Designing a minibinder against precorrin-6A reductase

How can a small helical protein grip a surface made largely of loops? The site considered here, on precorrin-6A reductase from Lactobacillaceae, mixes exposed backbone, serine and threonine hydroxyls, positive charges and nonpolar side chains. A binder has to cover the nonpolar parts while compensating each polar group for the water it displaces. All structures here are computed, and every verdict rests on a predicted interface score, with no affinity measured.

The target sequence: MILLLGGTTESLAVADELTKHKVPFVLSVISDYGAELARRHAKNIVETTFTDESLLSFCHDNQISFILDATHPFARVISQLAMDKANELQIPYLRYERQNIYSKNAKLKMVDSLEEACEYLRTVKGNVYLSTGSKTAPEYAEKLGVDRLHVRVLPTTRVMENLTAAGFIASQIDAIQGPFTVALNYELFKRANSVVVVTKESGRQGGIQEKIAACEQLQIPCIIIRRPQLNYPAVVADLSELKEYLEENYEW

The starting binder, 65 residues long: QIDFSEMSPQELFEFALENDDPEDALEYLRENGMSDVLKEGFREYKGYYDISDELDEFFDELFGR

Structure prediction before any mutation:
């Protein structure tokens, strides 16, 4: 039996693929809302927030022989727990994480910190578009000089006061609620005369793909500050890879 | 346009976490009348996510947990 850890749109697609190939599974979700959405995609659904003890007993009681983790990329507590318990039970663990958003396009620059981003940015002349939030904007201004910065933030009084205190003026601030389409990102980056965009590594709901696509259309580099990564023992990024992995590593 | 009133506690919680600045997102959602739904999302889901101590403390200050 496969335990499919869900809570994402991706997990529903995985559930559909397992069903299509008649692979038995239990889909785990953590909310009534998640269970309602999953009901159309799985017959066997458990609503629970697993702990060390409850995950072990669930896997034992339900004859779980494979853990398939399709949880949100930021749900790192459950992913780490699942890896630890799969190792303890000596069963396979597979992470399903849709897509490597990093094309082999040479214009992406991966960094691990604000400091590393600033090291690169000191070698670049022209305007920097910051899509990294209001909290770190003063630090970028201190390290790079405020005059070359353009920042995108949520429109709140506190944010505007903090940016103004840090030396940003109105023409340097895009105070706009998302989400941002590729086209909207493109026009905002272009209007700011951006030569580079800085963003944090987010999931699909954070709009990282739309930012990258806009940078690609403008032919400007995009600096991505990585999120902390778990050391997954195995990862697949789409349903074709999932199918191949299960054919080789599970009684499919 | 996003309509926050149609979002579940889990969706609002994830919206805040995926924002460029999660603290700004929490404050913005509070100012837009989403305090009760966001508190529910935080209470129910933060145990699944690796939330920084700083963000958890900011939430407590903002909402008076």
């Amino acid at each position: 039996m496969i335990l499919l850890l869900g809570g994402t749109t991706e997990s529903l697609a995985v559930a559909d693929e397992l069903t299509k190939h008649k692979v038995p599974f239990v889909l785990s979700v953590i909310s009534d809302y998640g269970a309602e959405l999953a009901r159309r995609h799985a017959k066997n659904i458990v609503e629970t927030t697993f702990t060390d003890e409850s995950l072990l007993s669930f896997c034992h009681d339900n004859q779980i022989s494979f853990i398939l983790d399709a949880t949100h990329p930021f749900a790192r507590v459950i992913s780490q727990l699942a890896m630890d318990k799969a190792n303890e039970l000596q069963i396979p663990y597979l992470r399903y994480e849709r897509q490597n958003i990093y094309s082999k396009n040479a214009k992406l620059k991966m960094v691990d910190s604000l400091e590393e981003a600033c090291e690169y940015l000191r070698t670049v002349k022209g305007n920097v578009y910051l899509s990294t939030g209001s909290k770190t904007a003063p630090e970028y201004a201190e390290k790079l000089g405020v005059d070359r910065l353009h920042v995108r933030v949520l429109p709140t009084t506190r944010v505007m006061e903090n940016l103004t205190a840090a030396g940003f003026i109105a023409s340097q601030i895009d105070a706009i609620q998302g989400p941002f389409t590729v086209a909207l990102n493109y026009e905002l980056f272009k209007r700011a005369n951006s030569v580079v965009v800085v963003t944090k590594e987010s999931g699909r709901q954070g709009g990282i793909q739309e930012k990258i696509a806009a940078c690609e259309q403008l032919q400007i580099p995009c600096i991505i500050i990585r999120r902390p990564q778990l050391n997954y023992p195995a990862v697949v990024a789409d349903l074709s890879e999932l199918k191949e992995y299960l054919e080789e590593n599970y009684e499919w | 346009q996003i309509d926050f009133s149609e979002m579940s506690p889990q969706e609002l919680f994830e919206f805040a976490l995926e924002n460029d600045d999660p603290e700004d997102a929490l404050e913005y959602l509070r100012e837009n009348g989403m305090s009760d739904v966001l508190k529910e999302g935080f209470r129910e889901y933060k145990g699944y996510y690796d939330i920084s101590d700083e963000l958890d403390e900011f939430f407590d200050e903002l909402f008076g947990r």

Each mutant is made from the working design, the best one so far, and is compared with it.

1. What does Asp50Leu do in the loop after the binder's third helix? It is expected to reduce affinity. Aspartate lies against the target's Arg76 and forms a salt bridge with it. Leucine keeps the packing but has no charge to offer, and the missing ion pair is the likely cost, although a few contacts also change elsewhere. Asp50 stays.

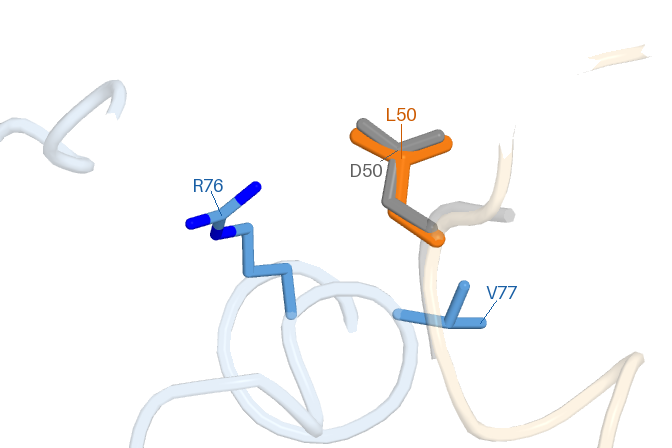
Asp50Leu beside the target's Arg76 and Val77, with the old side chain in gray, the new one in orange and target residues in blue. These views use one predicted model apiece and draw its polar contacts as dashes; the text counts only contacts that most of the models share.

2. How does Asn19Gln fare in the loop between the first two helices? This mutant is superior by the score and becomes the working design. Asparagine only grazes the target's Leu154, whereas glutamine, one methylene longer, hydrogen bonds to the backbone of the target's Gln205. Binder Phe15 now rests on Gln205 too, and binder Glu18 loses a bond to the target's Gly206 while gaining a backbone pairing with Gly203. The extra reach probably lets the amide find a partner.

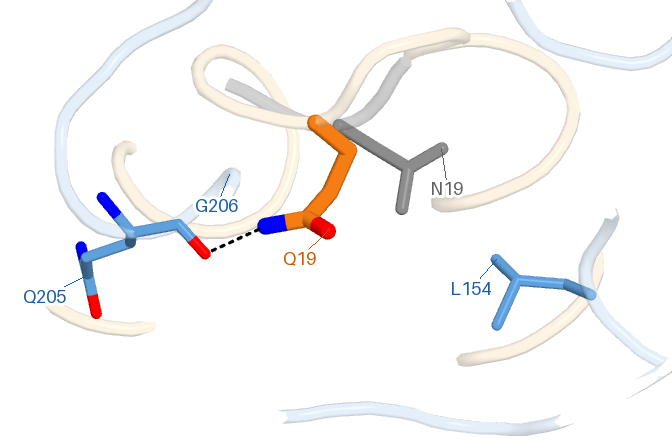
Asn19Gln with the target's Leu154, Gln205 and Gly206.

3. What follows from Leu17Ile/Asp24Asn/Glu44Met/Tyr48Phe, spread over three helices? A large reduction in affinity is expected, and none is kept. Ile17 and Met44 make firmer contact with the target's Phe74 and Ser31, respectively. However, Asp24 had bonded to the target's Ser134 and paired with Arg158, and neutral Asn24 turns to Thr156 and the Leu154 backbone instead. Phe48, lacking a hydroxyl, loses the bond to the target's Phe50 backbone, and a backbone pairing with Ile78 also goes. The polar losses may outweigh the added packing, but no single replacement can be blamed.

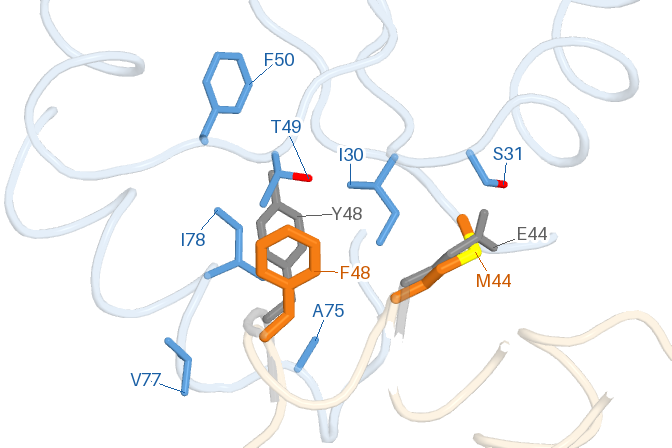
Tyr48Phe and Glu44Met near the target's Ile30, Ser31, Thr49, Phe50 and Ile78.

4. What is the effect of Tyr28Thr in the second helix? The mutant is far inferior by the score. Tyrosine spreads across the target's Leu154, Pro155, Thr156 and Gln177, and hydrogen bonds to the last of these. With threonine, the model cannot place the binder reliably. A short, branched side chain presumably cannot cover what the ring covers, so Tyr28 remains.

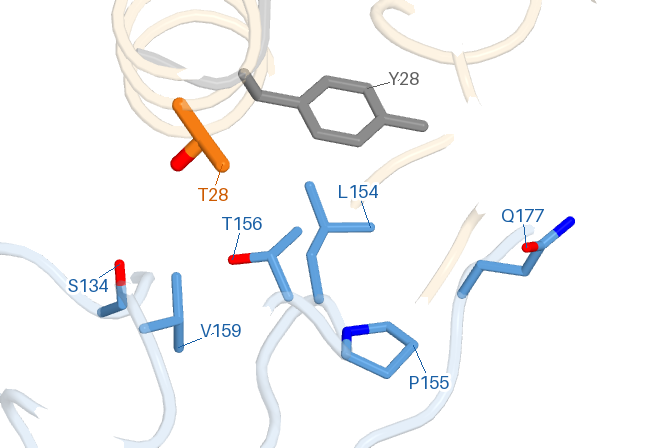
Tyr28Thr with the target's Leu154, Pro155, Thr156 and Gln177.

5. How does Asp20Leu/Pro22Tyr/Asp24Val/Glu44Gln, mostly around the start of the second helix, compare? It is expected to reduce affinity sharply and is dropped. In the working design, Asp20 bonds to the target's Ser131 and Ser202 and pairs with Lys211, while Asp24 engages Ser134 and Arg158. Pro22 and Glu44 make only glancing contact. No dependable binding position emerges for the mutant. Putting hydrocarbon in place of two well-partnered carboxylates is a plausible cause, though losing proline could also disturb the start of the helix.

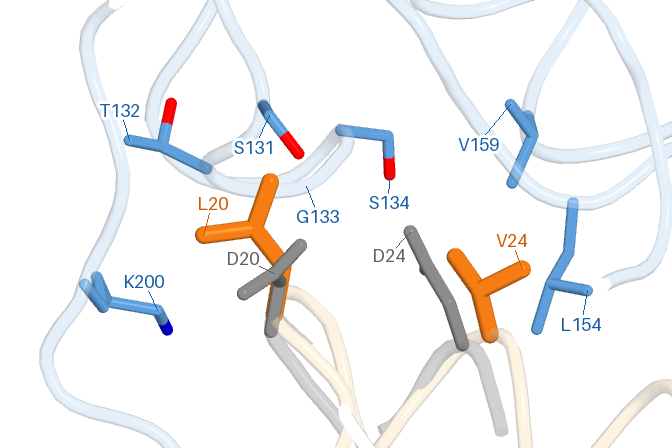
Asp20Leu and Asp24Val, laid onto the earlier design's pose, near the target's Ser131, Thr132, Ser134, Val159 and Lys200.

6. What happens with Tyr49Ile, just past the third helix? The result is inferior by the score, so tyrosine stays. Its ring lies against the target's His72, Phe74 and Ala75, of which isoleucine retains only Phe74. Binder Glu18 also loses bonds to the target backbone at Gly203 and Arg204. This patch seems to call for a broad, flat side chain, beyond mere hydrophobicity.

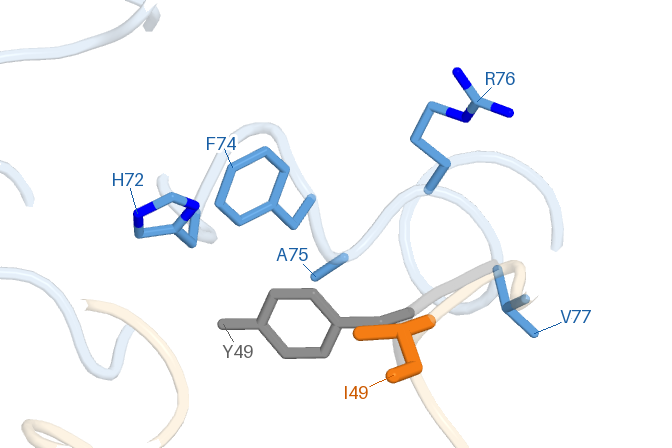
Tyr49Ile with the target's His72, Phe74 and Ala75.

7. And Tyr48Glu, in the third helix itself? Affinity is expected to fall, and the replacement is discarded. Tyrosine packs against the target's Ile30, Thr49 and Ile78 and bonds to the Phe50 backbone, while its own backbone pairs with Arg76, Val77 and Ile78. Glutamate gives up the contacts with Thr49, Phe50 and Arg76. It also sets a charge between two isoleucines, which probably compensate poorly for the water it must shed.

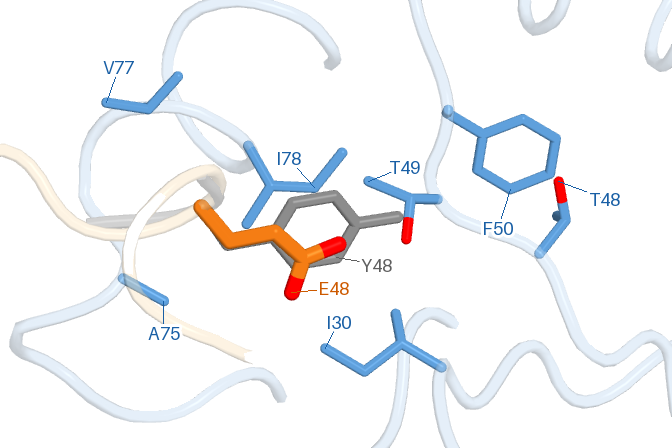
Tyr48Glu among the target's Ile30, Thr49, Phe50, Val77 and Ile78.

8. Where does Glu18Trp/Glu23Leu/Glu27Asn/Tyr49Val land? It is much inferior by the score and goes no further. Glu18, in the first helix, bonds to the target's His72 and to the loop and helix residues from Gly203 to Gly206. Tryptophan keeps a bond to His72 and adds packing on Pro73, Phe74 and Ser202, but abandons that backbone network. In the second helix, Leu23 and Asn27 forfeit salt bridges to the target's Lys135 and Arg158, and Val49 only brushes the patch that tyrosine covered. Any of these losses could contribute.

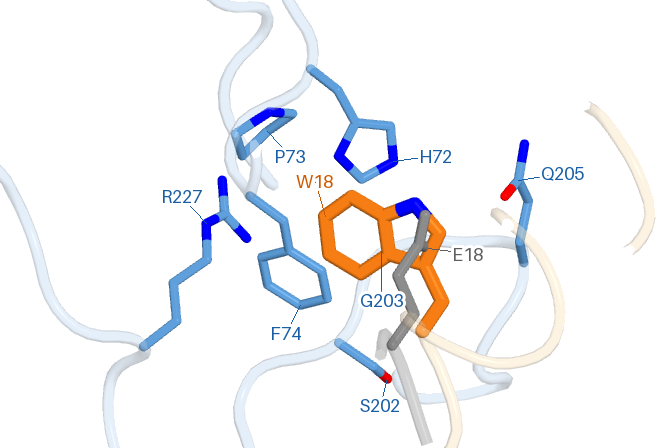
Glu18Trp with the target's His72, Pro73, Phe74, Ser202, Gly203 and Gln205.

9. What comes of Ile2Val/Glu27Asp/Tyr28Phe/Asn32Gln, in the N-terminal loop and second helix? The mutant is about level by the score, and the working design stands. Val2 still touches the target's Pro179, and position 32 has no lasting contact either way. The shorter Asp27 exchanges a salt bridge with the target's Arg158 for a hydrogen bond to Thr156. Phe28 preserves the ring's packing without the bond to Gln177. Set beside Tyr28Thr, this suggests that the ring matters more than the hydroxyl, although the other replacements could mask a cost.

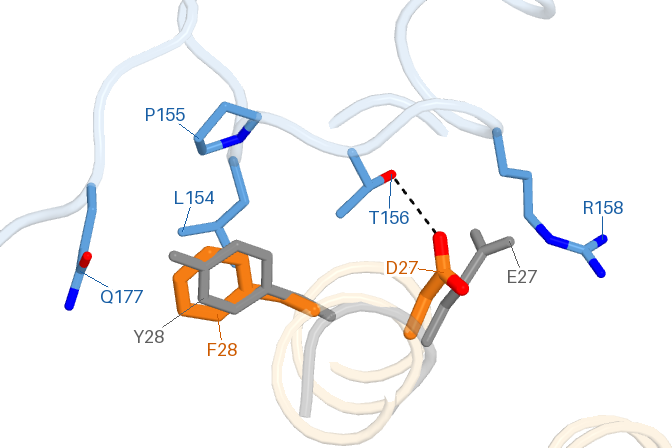
Tyr28Phe and Glu27Asp with the target's Leu154, Pro155, Thr156, Arg158 and Gln177.

10. How about Glu27Asp/Glu31Asp/Tyr45Phe/Asp56Lys, across the last three helices? This combination is expected to enhance affinity, and all four replacements enter the working design. Asp27 bonds to the target's Thr156 and lies against Arg158, while Asp31 largely withdraws from Thr156. Phe45 packs on the target's Ile30 and Ser31, where tyrosine had hydrogen bonded to the serine. Position 56 holds no steady contact before or after. Binder Asp20 gains a bond to the target's Thr199, yet both Asp24 and position 27 lose their salt bridges to Arg158. These exchanges do not clearly explain the gain, which belongs to the set as a whole.

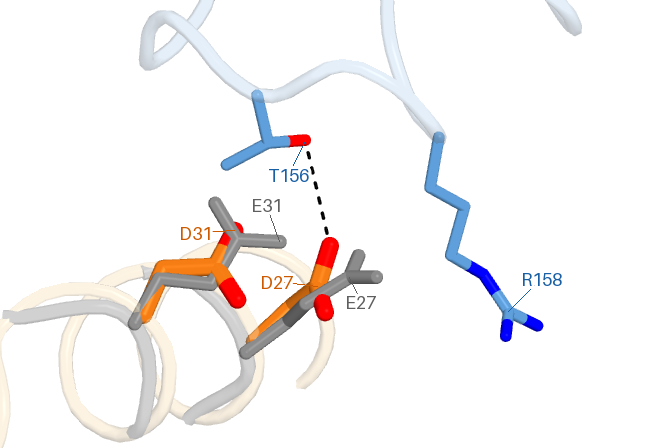
Glu27Asp and Glu31Asp beside the target's Thr156 and Arg158.

11. What does Leu17Tyr/Asp24Leu/Asp31Trp/Tyr48Trp do across the first three helices? It is expected to reduce affinity greatly and is rejected. The model finds no trustworthy arrangement, so only the earlier contacts can guide us. Leu17 and Asp31 were marginal at the interface, but Asp24 bonded to both the side chain and backbone of the target's Ser134, which a leucine side chain cannot do. Tryptophan may also crowd the space that Tyr48 occupied by the target's Ile30 and Ile78. The effects cannot be separated.

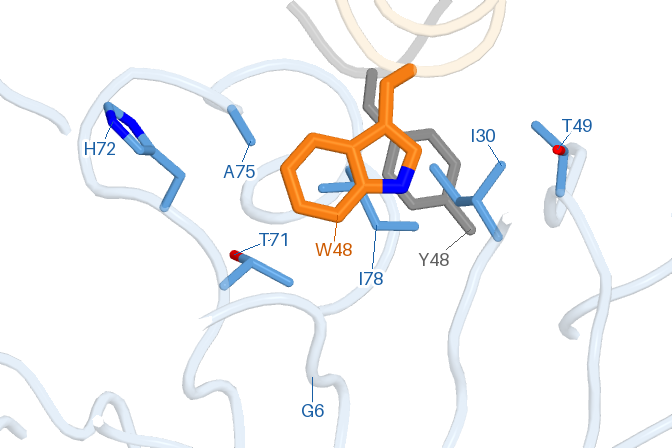
Tyr48Trp, laid onto the earlier design's pose, near the target's Ile30, Thr49, His72, Ala75 and Ile78.

12. What does Ile2Val do alone, near the N-terminus? Expected affinity is essentially unchanged, and Ile2 is retained. Both side chains rest on the target's Pro179, so isoleucine's additional carbon apparently adds little.

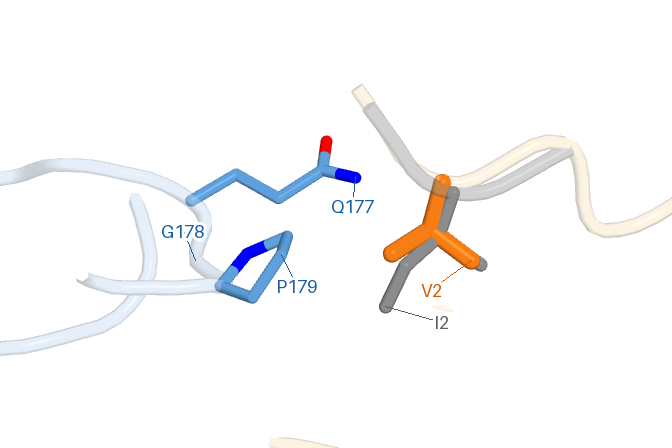
Ile2Val with the target's Gln177, Gly178 and Pro179.

13. How does Gly47Leu play out in the third helix? By the score it is inferior, and glycine stays. Glycine scarcely meets the target's Val77, while leucine packs on Thr49, so the contacts do not account for the decline. Added bulk might disturb the seating of the binder's neighboring tyrosines, but that is conjecture.

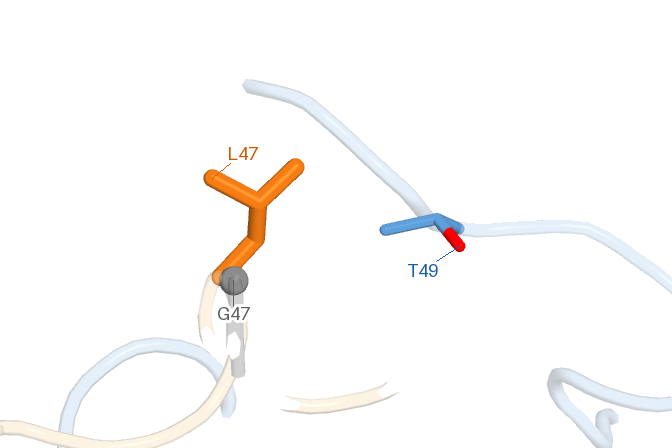
Gly47Leu beside the target's Thr49.

14. What results from Phe58Ser in the fourth helix? A reduction in affinity is expected, so it is not adopted. Phenylalanine lies against the target's Arg158, and serine makes no lasting contact. Binder Asp24 regains its salt bridge to that arginine, but Asp20 loses bonds to the target's Thr199 and Ser202. An aromatic face suits arginine's flat, charged end, and it may also support the binder's own fold.

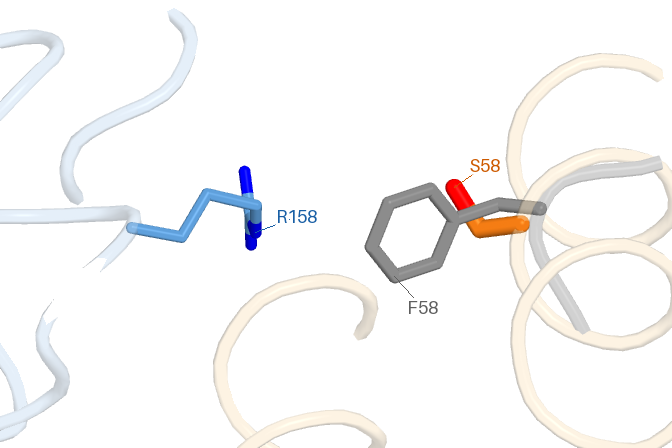
Phe58Ser beside the target's Arg158.

15. And Phe58Met at the same position? This mutant is inferior by a wide margin in the score, and Phe58 stays. Methionine also fails to hold the target's Arg158, and binder Asp20 loses bonds to Thr199 and Lys200 on the target. Both replacements thus point to a role for the ring, with effects reaching beyond its own contact. Why methionine fares worse than serine is unclear from the contacts.

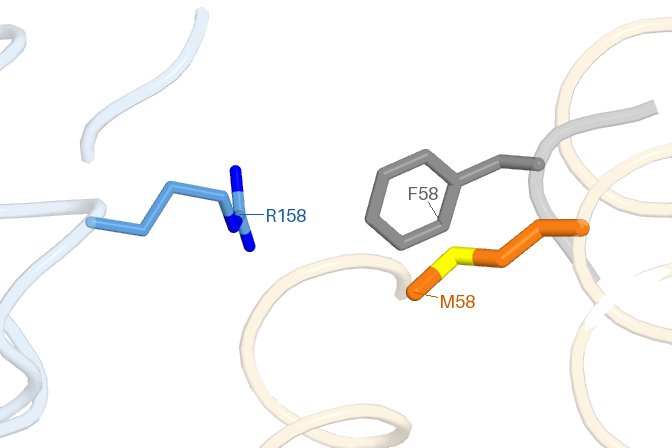
Phe58Met beside the target's Arg158.

16. What does Tyr49Arg do in the loop after the third helix? It is expected to reduce affinity severely and is not kept. Arginine leaves the target's His72, Phe74 and Ala75 and only skims Phe50 and Ile78. The whole binder shifts, making new contacts near the target's Leu154 and Gln177 while losing those with Gly7, Tyr33 and Pro179. As with isoleucine, the ring's coverage is lost, and a positive charge close to the target's Arg76 may add to the penalty.

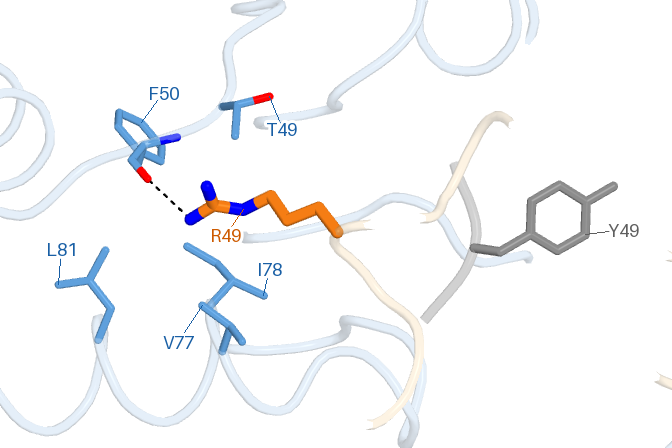
Tyr49Arg, with the old binder laid onto the new pose, near the target's Thr49, Phe50, Val77, Ile78 and Leu81.

The best design overall is mutant 10, which carries Asn19Gln/Glu27Asp/Glu31Asp/Tyr45Phe/Asp56Lys. It is far superior to the starting binder by the score, and its interface is predicted with confidence.

Its sequence: QIDFSEMSPQELFEFALEQDDPEDALDYLRDNGMSDVLKEGFREFKGYYDISDELKEFFDELFGR

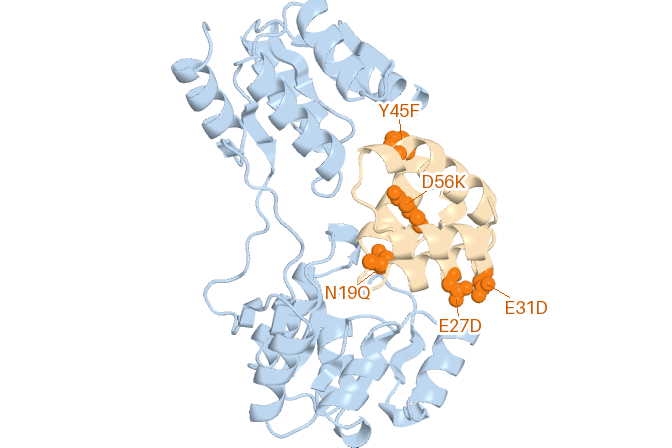
The whole final complex, with the target in pale blue, the binder in pale orange and side chains that differ from the start as orange spheres.

What, then, does this target want? The predictions favor aromatic rings at four binder positions: 28 over the target's Leu154 to Thr156 and Gln177, 48 against Ile30, Thr49 and Ile78, 49 on His72, Phe74 and Ala75, and 58 against Arg158. Tyrosine is the best-supported choice at 48 and 49, while phenylalanine appears tolerated at 28 and is preferred at 58.

They also favor polar side chains with suitable partners: glutamine at binder position 19 to reach the target's Gln205 backbone, and aspartate at 50 to pair with Arg76. Binder Glu18, Asp20, Glu23 and Asp24 form a network with the target's His72, Ser131 to Lys135, Thr199 to Gln205, and Lys211. That network looks worth preserving, though its members were replaced only in combinations. Position 2 accepts isoleucine or valine. By these predictions, a designer should avoid trading the four rings for nonaromatic side chains, swapping partnered carboxylates for hydrocarbon, or putting a bulky residue such as leucine at Gly47.